# Nanobody mutations at the CapF C-terminal domain

The target is the bacterial capsular polysaccharide assembling protein CapF C-terminal domain-containing protein.

Target sequence: MLEIFELADTGDARGSSFGPPPDFFAERFPLGDLHLTTVLPGAVRGNHFHLERHELLTVLSTGPWSLHWDEGEGTAVHTRAFGPGAVLIRVPLRASHAVRNDGTTPLQVIGMTDGPFDPARPDAYPRDVV

Starting nanobody, numbered sequentially: QVQLQESGGGLVQAGGSLRLSCAASGRTSNIDVMGWFRKAPGKEREFVAAIMASSGYLYYADSVKGRFAFSRDNAKNTVYLQMNSLKPEDTAVYYCVALLEPGYGGGSRGTYDYWGQGTQVTVSS

Folding the sequences together gives this model.
């Protein structure tokens, strides 16, 4: 199942600061790839799933946005709306997922996977959830 | 739609050089990876080289490292494969490939979304 962690803002007058729950990485995540993406107002990023690489997403937004996902082919599509803040998402294999920017300012997504990009055998498959 | 047009193939003697070109046209702004594969008679097609569009990072198959050099022009719509020190084992049809970011089209495949028609490279001994 896809897991969602809304992160607490522990910042101060200098700005926001977010981190994962204290034991989030007790289960090891070997970082193999990192990708940073800006999602412009009204844009959608994602609509894909992986068969071999688990994915962690971090979404940082100053406005409203939504997460759309399934749990595999032929499964129901879920939607959840969010406001400003940071959200950490653990994406299981075969779960298609997408981020839509429902606001008026850009938002940022950091994608991490537990294996490197393999140009001989890419591991990303399209399936629209939004 | 993305269209890929290869050029630069031909016949060359062992030890010689060729430069392959691949021009991409159409909706190219969403290309995540561009690269080259090759298919020799009696073999499965194999990866040769690729570039990650966002970082400029280059990948090479072990069999071509040090002999082939991948490059991209400033427009980022054309990639090149400089093939030096060619061997008879490099004889193959070479295909330009493009991978779009997920969600921008392409088939339901764990492979590259677009393939050129191929260009023949023949290395004689």
């Amino acid at each position: 199942m896809l897991e969602i962690f809304e992160l607490a803002d522990t910042g101060d007058a200098r700005g926001s600061s977010f981190g994962p729950p204290p034991d989030f990485f007790a289960e090891r995540f070997p970082l193999g790839d990192l990708h940073l993406t800006t999602v412009l107002p009204g844009a959608v990023r994602g609509n894909h799933f992986h068969l071999e690489r688990h994915e962690l997403l971090t979404v940082l937004s100053t406005g409203p946005w939504s997460l759309h996902w399934d749990e595999g082919e032929g499964t129901a599509v879920h939607t959840r709306a969010f406001g400003p803040g940071a959200v950490l998402i653990r994406v299981p294999l075969r779960a298609s997922h997408a981020v839509r920017n429902d606001g008026t300012t850009p938002l940022q997504v950091i994608g991490m996977t537990d294996g490197p990009f393999d140009p001989a055998r890419p591991d990303a498959y399209p399936r629209d959830v939004v | 739609q993305v269209q890929l047009q290869e050029s630069g193939g031909g016949l060359v003697q062992a030890g010689g050089s060729l430069r392959l070109s691949c021009a991409a046209s159409g909706r190219t702004s969403n290309i995540d990876v561009m690269g080259w594969f090759r298919k020799a008679p009696g073999k499965e097609r194999e990866f040769v080289a690729a570039i990650m569009a966002s970082s400029g990072y280059l990948y090479y198959a072990d069999s071509v490292k040090g002999r082939f050099a991948f490059s991209r022009d400033n427009a980022k719509n054309t990639v090149y494969l400089q093939m030096n020190s060619l061997k008879p084992e490099d004889t193959a049809v070479y295909y330009c490939v493009a991978l779009l970011e997920p969600g921008y089209g392409g088939g339901s495949r764990g492979t590259y979304d677009y393939w050129g028609q191929g260009t023949q490279v023949t290395v004689s001994s």

All structures and effects on binding reported here are computed predictions, not experimental measurements.

Round 1. Gly103Tyr + Tyr104Leu + Gly106Pro alters the binder's CDR3 loop, where the old residues only graze the target: Gly103 at Gly46 and Asn47, Tyr104 at Arg45, and Gly106 at Pro126. The variant ranks better and is carried forward. In a shifted pose, Tyr103 rests against target His35 and hydrogen-bonds to Glu55, while Leu104 lies against Arg45. Binder Gly110 gains a backbone hydrogen bond with target Ala124, although binder Pro102 leaves His48. Closer packing and a proline-stiffened loop may both contribute.

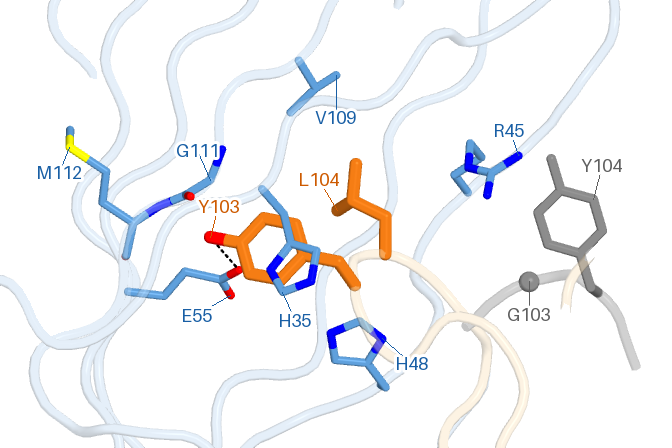
Gly103Tyr and Tyr104Leu near target His35, Arg45 and Glu55, with old side chains gray, new ones orange and target residues blue. Throughout, dashed lines are the polar contacts of just the one model drawn; a bond that most other predictions lack is treated as absent in the text.

Round 2. Tyr103Gly + Pro106Ser removes the tyrosine at target His35 and Glu55 and the proline that skims Gly46 to His48, Tyr125 and Pro126. This design ranks worse. Both replacements touch the target only lightly, and the pose shifts, restoring Pro102's packing but breaking Gly110's bond to target Ala124. The ring, the loop's stiffness or both probably matter.

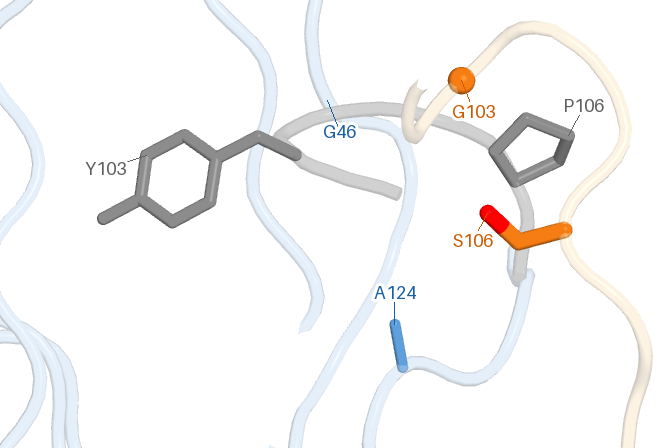
Tyr103Gly and Pro106Ser with target Gly46 and Ala124.

Round 3. Tyr112Ile replaces a CDR3 residue that lies against target Pro119 and Pro122 and hydrogen-bonds to the Pro119 backbone. The mutant ranks far worse, and its position on the target becomes uncertain. Isoleucine has neither a flat ring to stack with prolines nor a hydroxyl, which likely explains the loss.

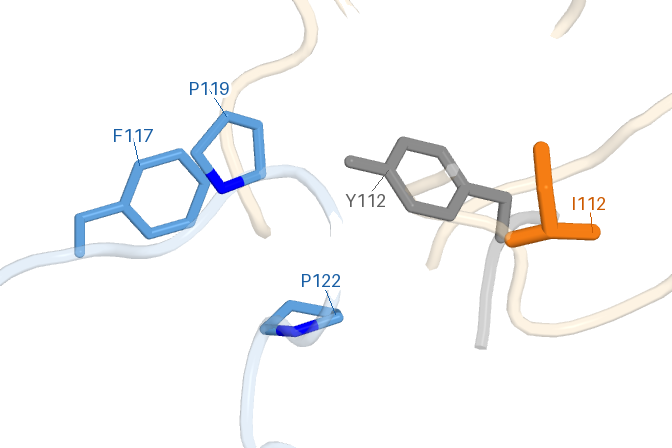
Tyr112Ile beside target Phe117, Pro119 and Pro122.

Round 4. Asp32Tyr + Met52Arg changes CDR1 Asp32, which has no steady target contact, and CDR2 Met52, which sits against target Phe117. The pair ranks better and joins the best design so far. Tyr32 now covers Phe117, while Arg52 forms a salt bridge with target Asp33. The binder thus appears to keep its hydrophobic packing while adding a charge pair, though neither mutation is tested alone.

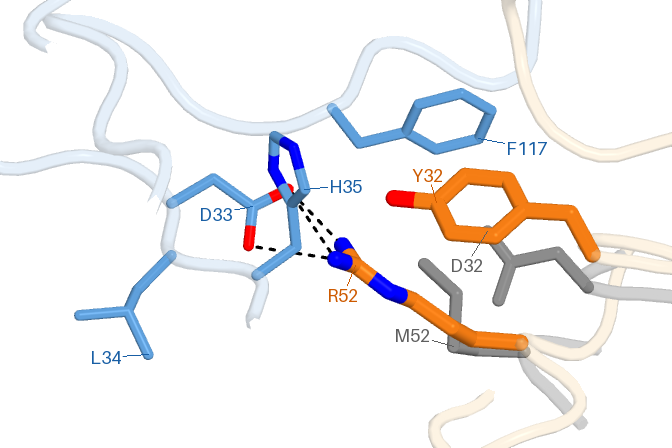
Asp32Tyr and Met52Arg near target Asp33, His35 and Phe117.

Round 5. Leu104His + Ser108Asn changes CDR3 residues that, in the current model, only brush the target: Leu104 at Arg45, and Ser108 at Ala124 and Pro126. The result ranks worse. His104 skims target Gly46 to His48 and Pro126, and Asn108 finds no steady partner. Binder Tyr32 and Pro102 gain hydrogen bonds to target Asp33 and His48, respectively, so the contacts do not readily explain the decline.

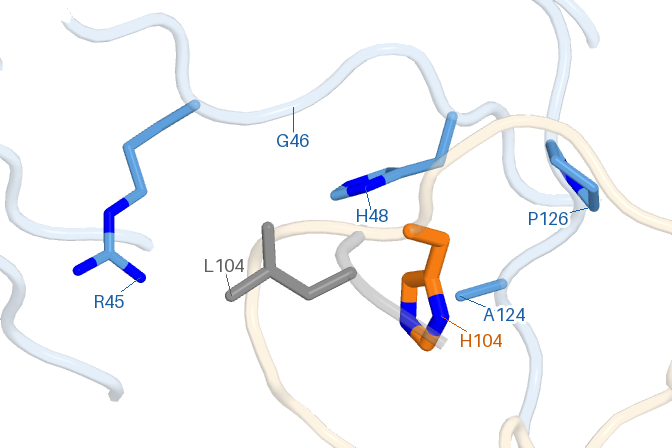
Leu104His near target Arg45, Gly46, His48 and Pro126.

Round 6. Ser108Tyr + Thr111Trp enlarges CDR3 side chains that lightly touch the target, Ser108 at Ala124 and Pro126 and Thr111 at Pro122. The bulkier design ranks worse. Tyr108 makes only the same glancing contacts, and Trp111 makes no steady ones, suggesting that neither ring finds a surface to cover.

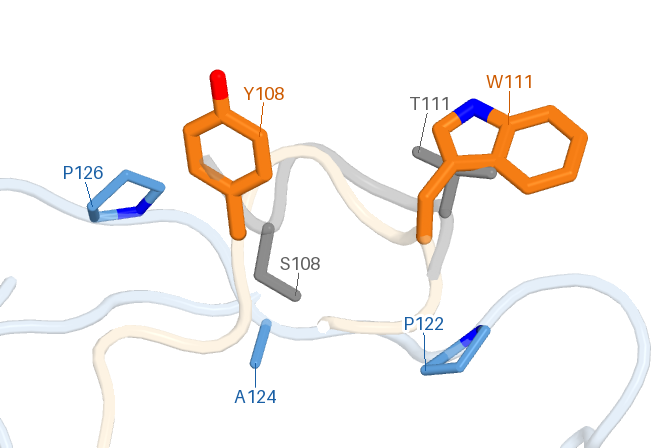
Ser108Tyr and Thr111Trp near target Pro122, Ala124 and Pro126.

Round 7. In Tyr32Asn + Tyr103His + Thr111Val, the outgoing Tyr32 covers target Phe117, Tyr103 now lies along Arg45, Gly46 and His48, and Thr111 grazes Pro122. The combination ranks far worse and cannot be placed reliably. Trading both tyrosines for smaller polar residues plausibly removes too much packing.

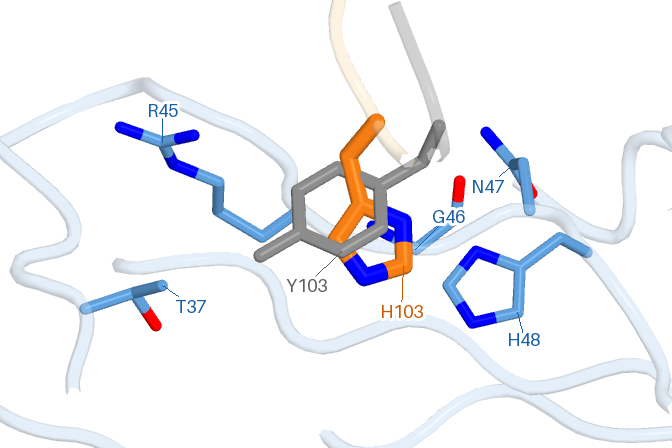
Tyr103His laid onto the earlier pose, beside target Arg45, Gly46 and His48.

Round 8. Tyr32His + Tyr103Gln + Tyr112Trp replaces the tyrosines at target Phe117, at Arg45, Gly46 and His48, and at Pro119 and Pro122, respectively. It ranks far worse, with no dependable binding geometry. Tryptophan keeps position 112 aromatic but lacks the hydroxyl, although the other mutations could equally be responsible.

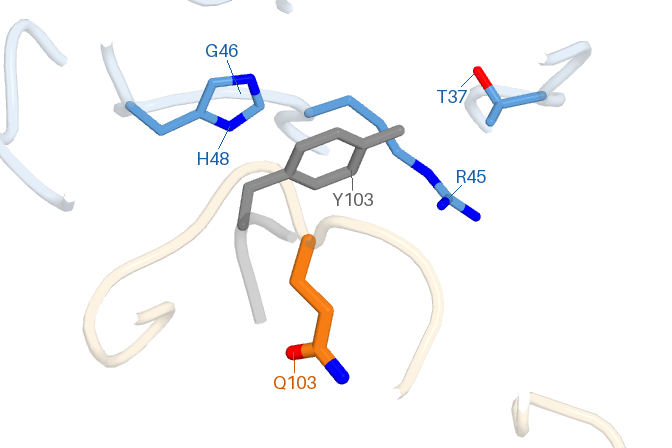
Tyr103Gln near target Thr37, Arg45, Gly46 and His48.

Round 9. Leu104Phe + Arg109Pro + Tyr112Arg alters Leu104's light touch on target Arg45, Arg109's packing against Pro126, and Tyr112's hold on Pro119 and Pro122. This variant ranks far worse, and its pose is unresolved. Given round 3, losing Tyr112 may be enough, and proline could also distort the loop.

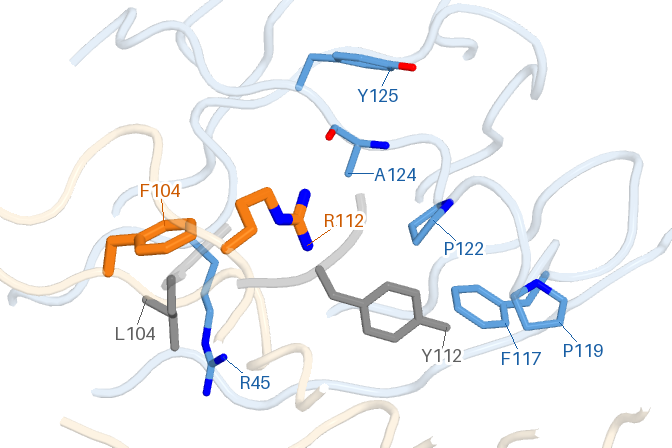
Leu104Phe and Tyr112Arg laid onto the earlier pose, near target Arg45, Pro119 and Pro122.

Round 10. Tyr103Gly + Arg109Tyr exchanges the side chains resting on target Arg45, Gly46 and His48 and on Pro126, respectively. The design ranks far worse. Gly103 makes a backbone hydrogen bond with target Gly46 and binder Pro102 settles against His48, but Tyr109 only grazes Tyr125. These gains apparently fail to replace the packing lost at both positions.

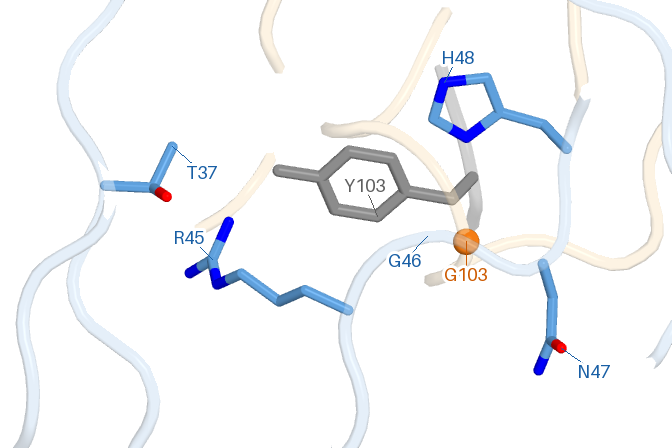
Tyr103Gly beside target Arg45, Gly46 and His48.

Round 11. Thr111Asn changes a residue in slight contact with target Pro122. The ranking is essentially unchanged, and Thr111 stays. Asparagine makes the same slight contact, consistent with a peripheral position that tolerates another small polar side chain.

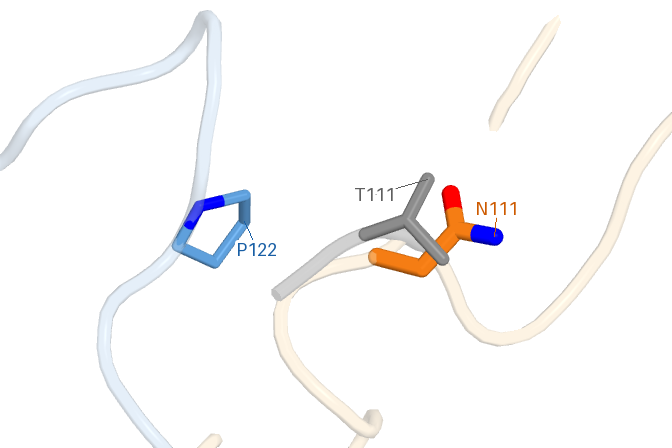
Thr111Asn beside target Pro122.

Round 12. Tyr32Arg + Tyr59Val replaces the CDR1 tyrosine on target Phe117 and the CDR2 tyrosine spanning Phe117 and Pro119. The pair ranks far worse, leaving the binder's placement in doubt. A charged side chain and a short branched one probably cover this hydrophobic patch less well than the rings.

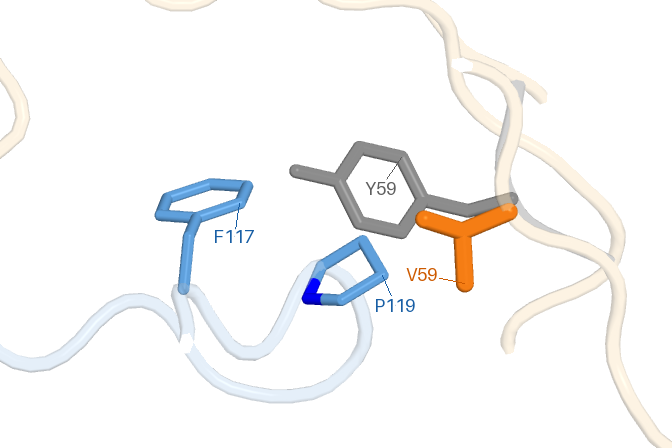
Tyr59Val laid onto the earlier pose, beside target Phe117 and Pro119.

Round 13. Tyr103Trp + Thr111Phe enlarges the ring lying along target Arg45, Gly46 and His48 and the residue grazing Pro122. This version ranks worse. Trp103 keeps those contacts and also reaches target Leu57 and His97, while Phe111 has no steady partner. The wider contact does not explain the result; an exposed ring at 111, as in round 6, may be the cost.

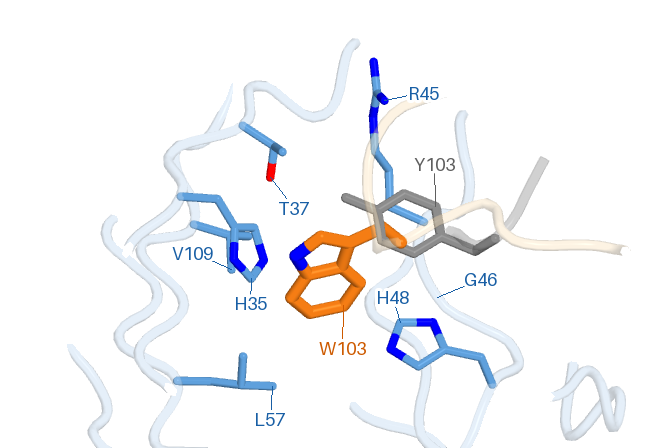
Tyr103Trp among target Arg45, Gly46, His48 and Leu57.

Round 14. Glu101Asp shortens a CDR3 residue that formed a salt bridge with target Arg45 in the starting design but now only brushes it. The mutant ranks far better and becomes the best design so far. Asp101 itself has no steady target contact. However, the backbones of binder Pro102 and Tyr103 gain hydrogen bonds to target His48 and Arg45, respectively, and Pro106 settles against Pro126. The shorter side chain probably lets the loop seat more closely.

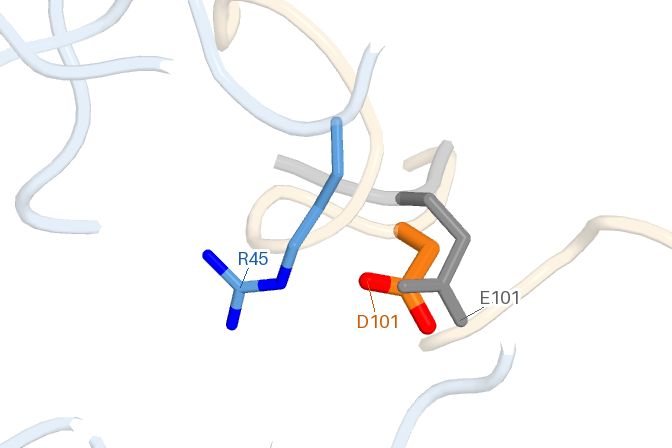
Glu101Asp near target Arg45.

Round 15. Tyr103Gly + Leu104Tyr restores the starting residues at both positions. Beforehand, Tyr103 rests against target His35 and bonds through its backbone to Arg45, while Leu104 contacts Thr37 and Arg45 and shares a backbone hydrogen bond with Gly46. The reversion ranks far worse. Gly103 only skims the target, and Tyr104 keeps just the Arg45 packing. Binder Pro102 and Gly105 lose their bonds to target His48, and Pro106 its packing with Pro126. New contacts with target His35 and Ala124 apparently cannot offset the loosened loop.

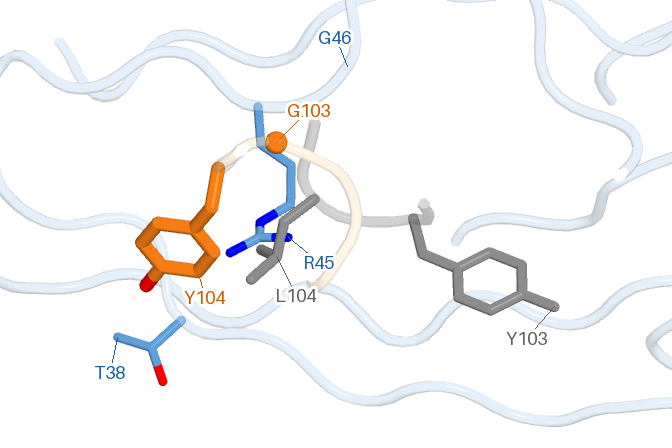
Tyr103Gly and Leu104Tyr with target Thr38, Arg45 and Gly46, the old binder laid onto the new pose.

The best design overall comes from round 14 and carries Asp32Tyr + Met52Arg + Glu101Asp + Gly103Tyr + Tyr104Leu + Gly106Pro. It ranks far better than the start, and its interface is predicted with confidence.

Final sequence: QVQLQESGGGLVQAGGSLRLSCAASGRTSNIYVMGWFRKAPGKEREFVAAIRASSGYLYYADSVKGRFAFSRDNAKNTVYLQMNSLKPEDTAVYYCVALLDPYLGPGSRGTYDYWGQGTQVTVSS

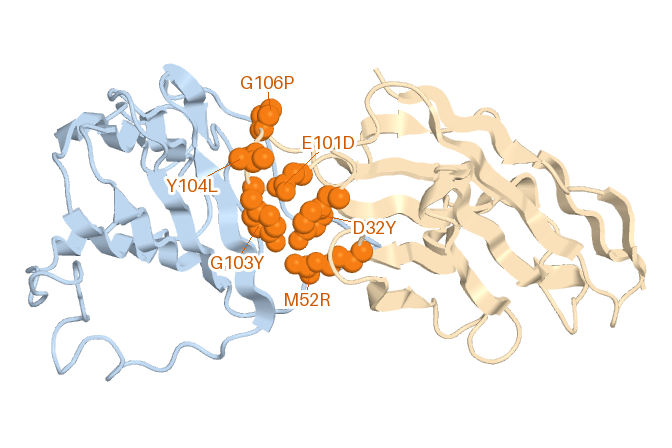
The final complex, with the target pale blue, the binder pale orange and side chains that differ from the start as orange spheres.

The predictions favor aromatic and aliphatic cover over target Phe117, Pro119, Ala120 and Pro122, supplied by binder Tyr32, Val33, Phe37, Phe47, Tyr59, Leu99 and Tyr112. The evidence is clearest for Tyr112, which combines ring packing with a hydrogen bond. Nearby, binder Arg52 offers target Asp33 a positive charge.

They also favor a CDR3 seated closely enough for its backbone to hydrogen-bond with target Arg45, Gly46, His48 and Ala124. That arrangement uses the short Asp101, Tyr103 against target His35, Leu104 against Thr37 and Arg45, and Pro106 and Arg109 against Pro126. Designs rank worse when they replace the interface tyrosines or put bulky rings at binder positions 108 and 111, although most of that evidence comes from combined mutations.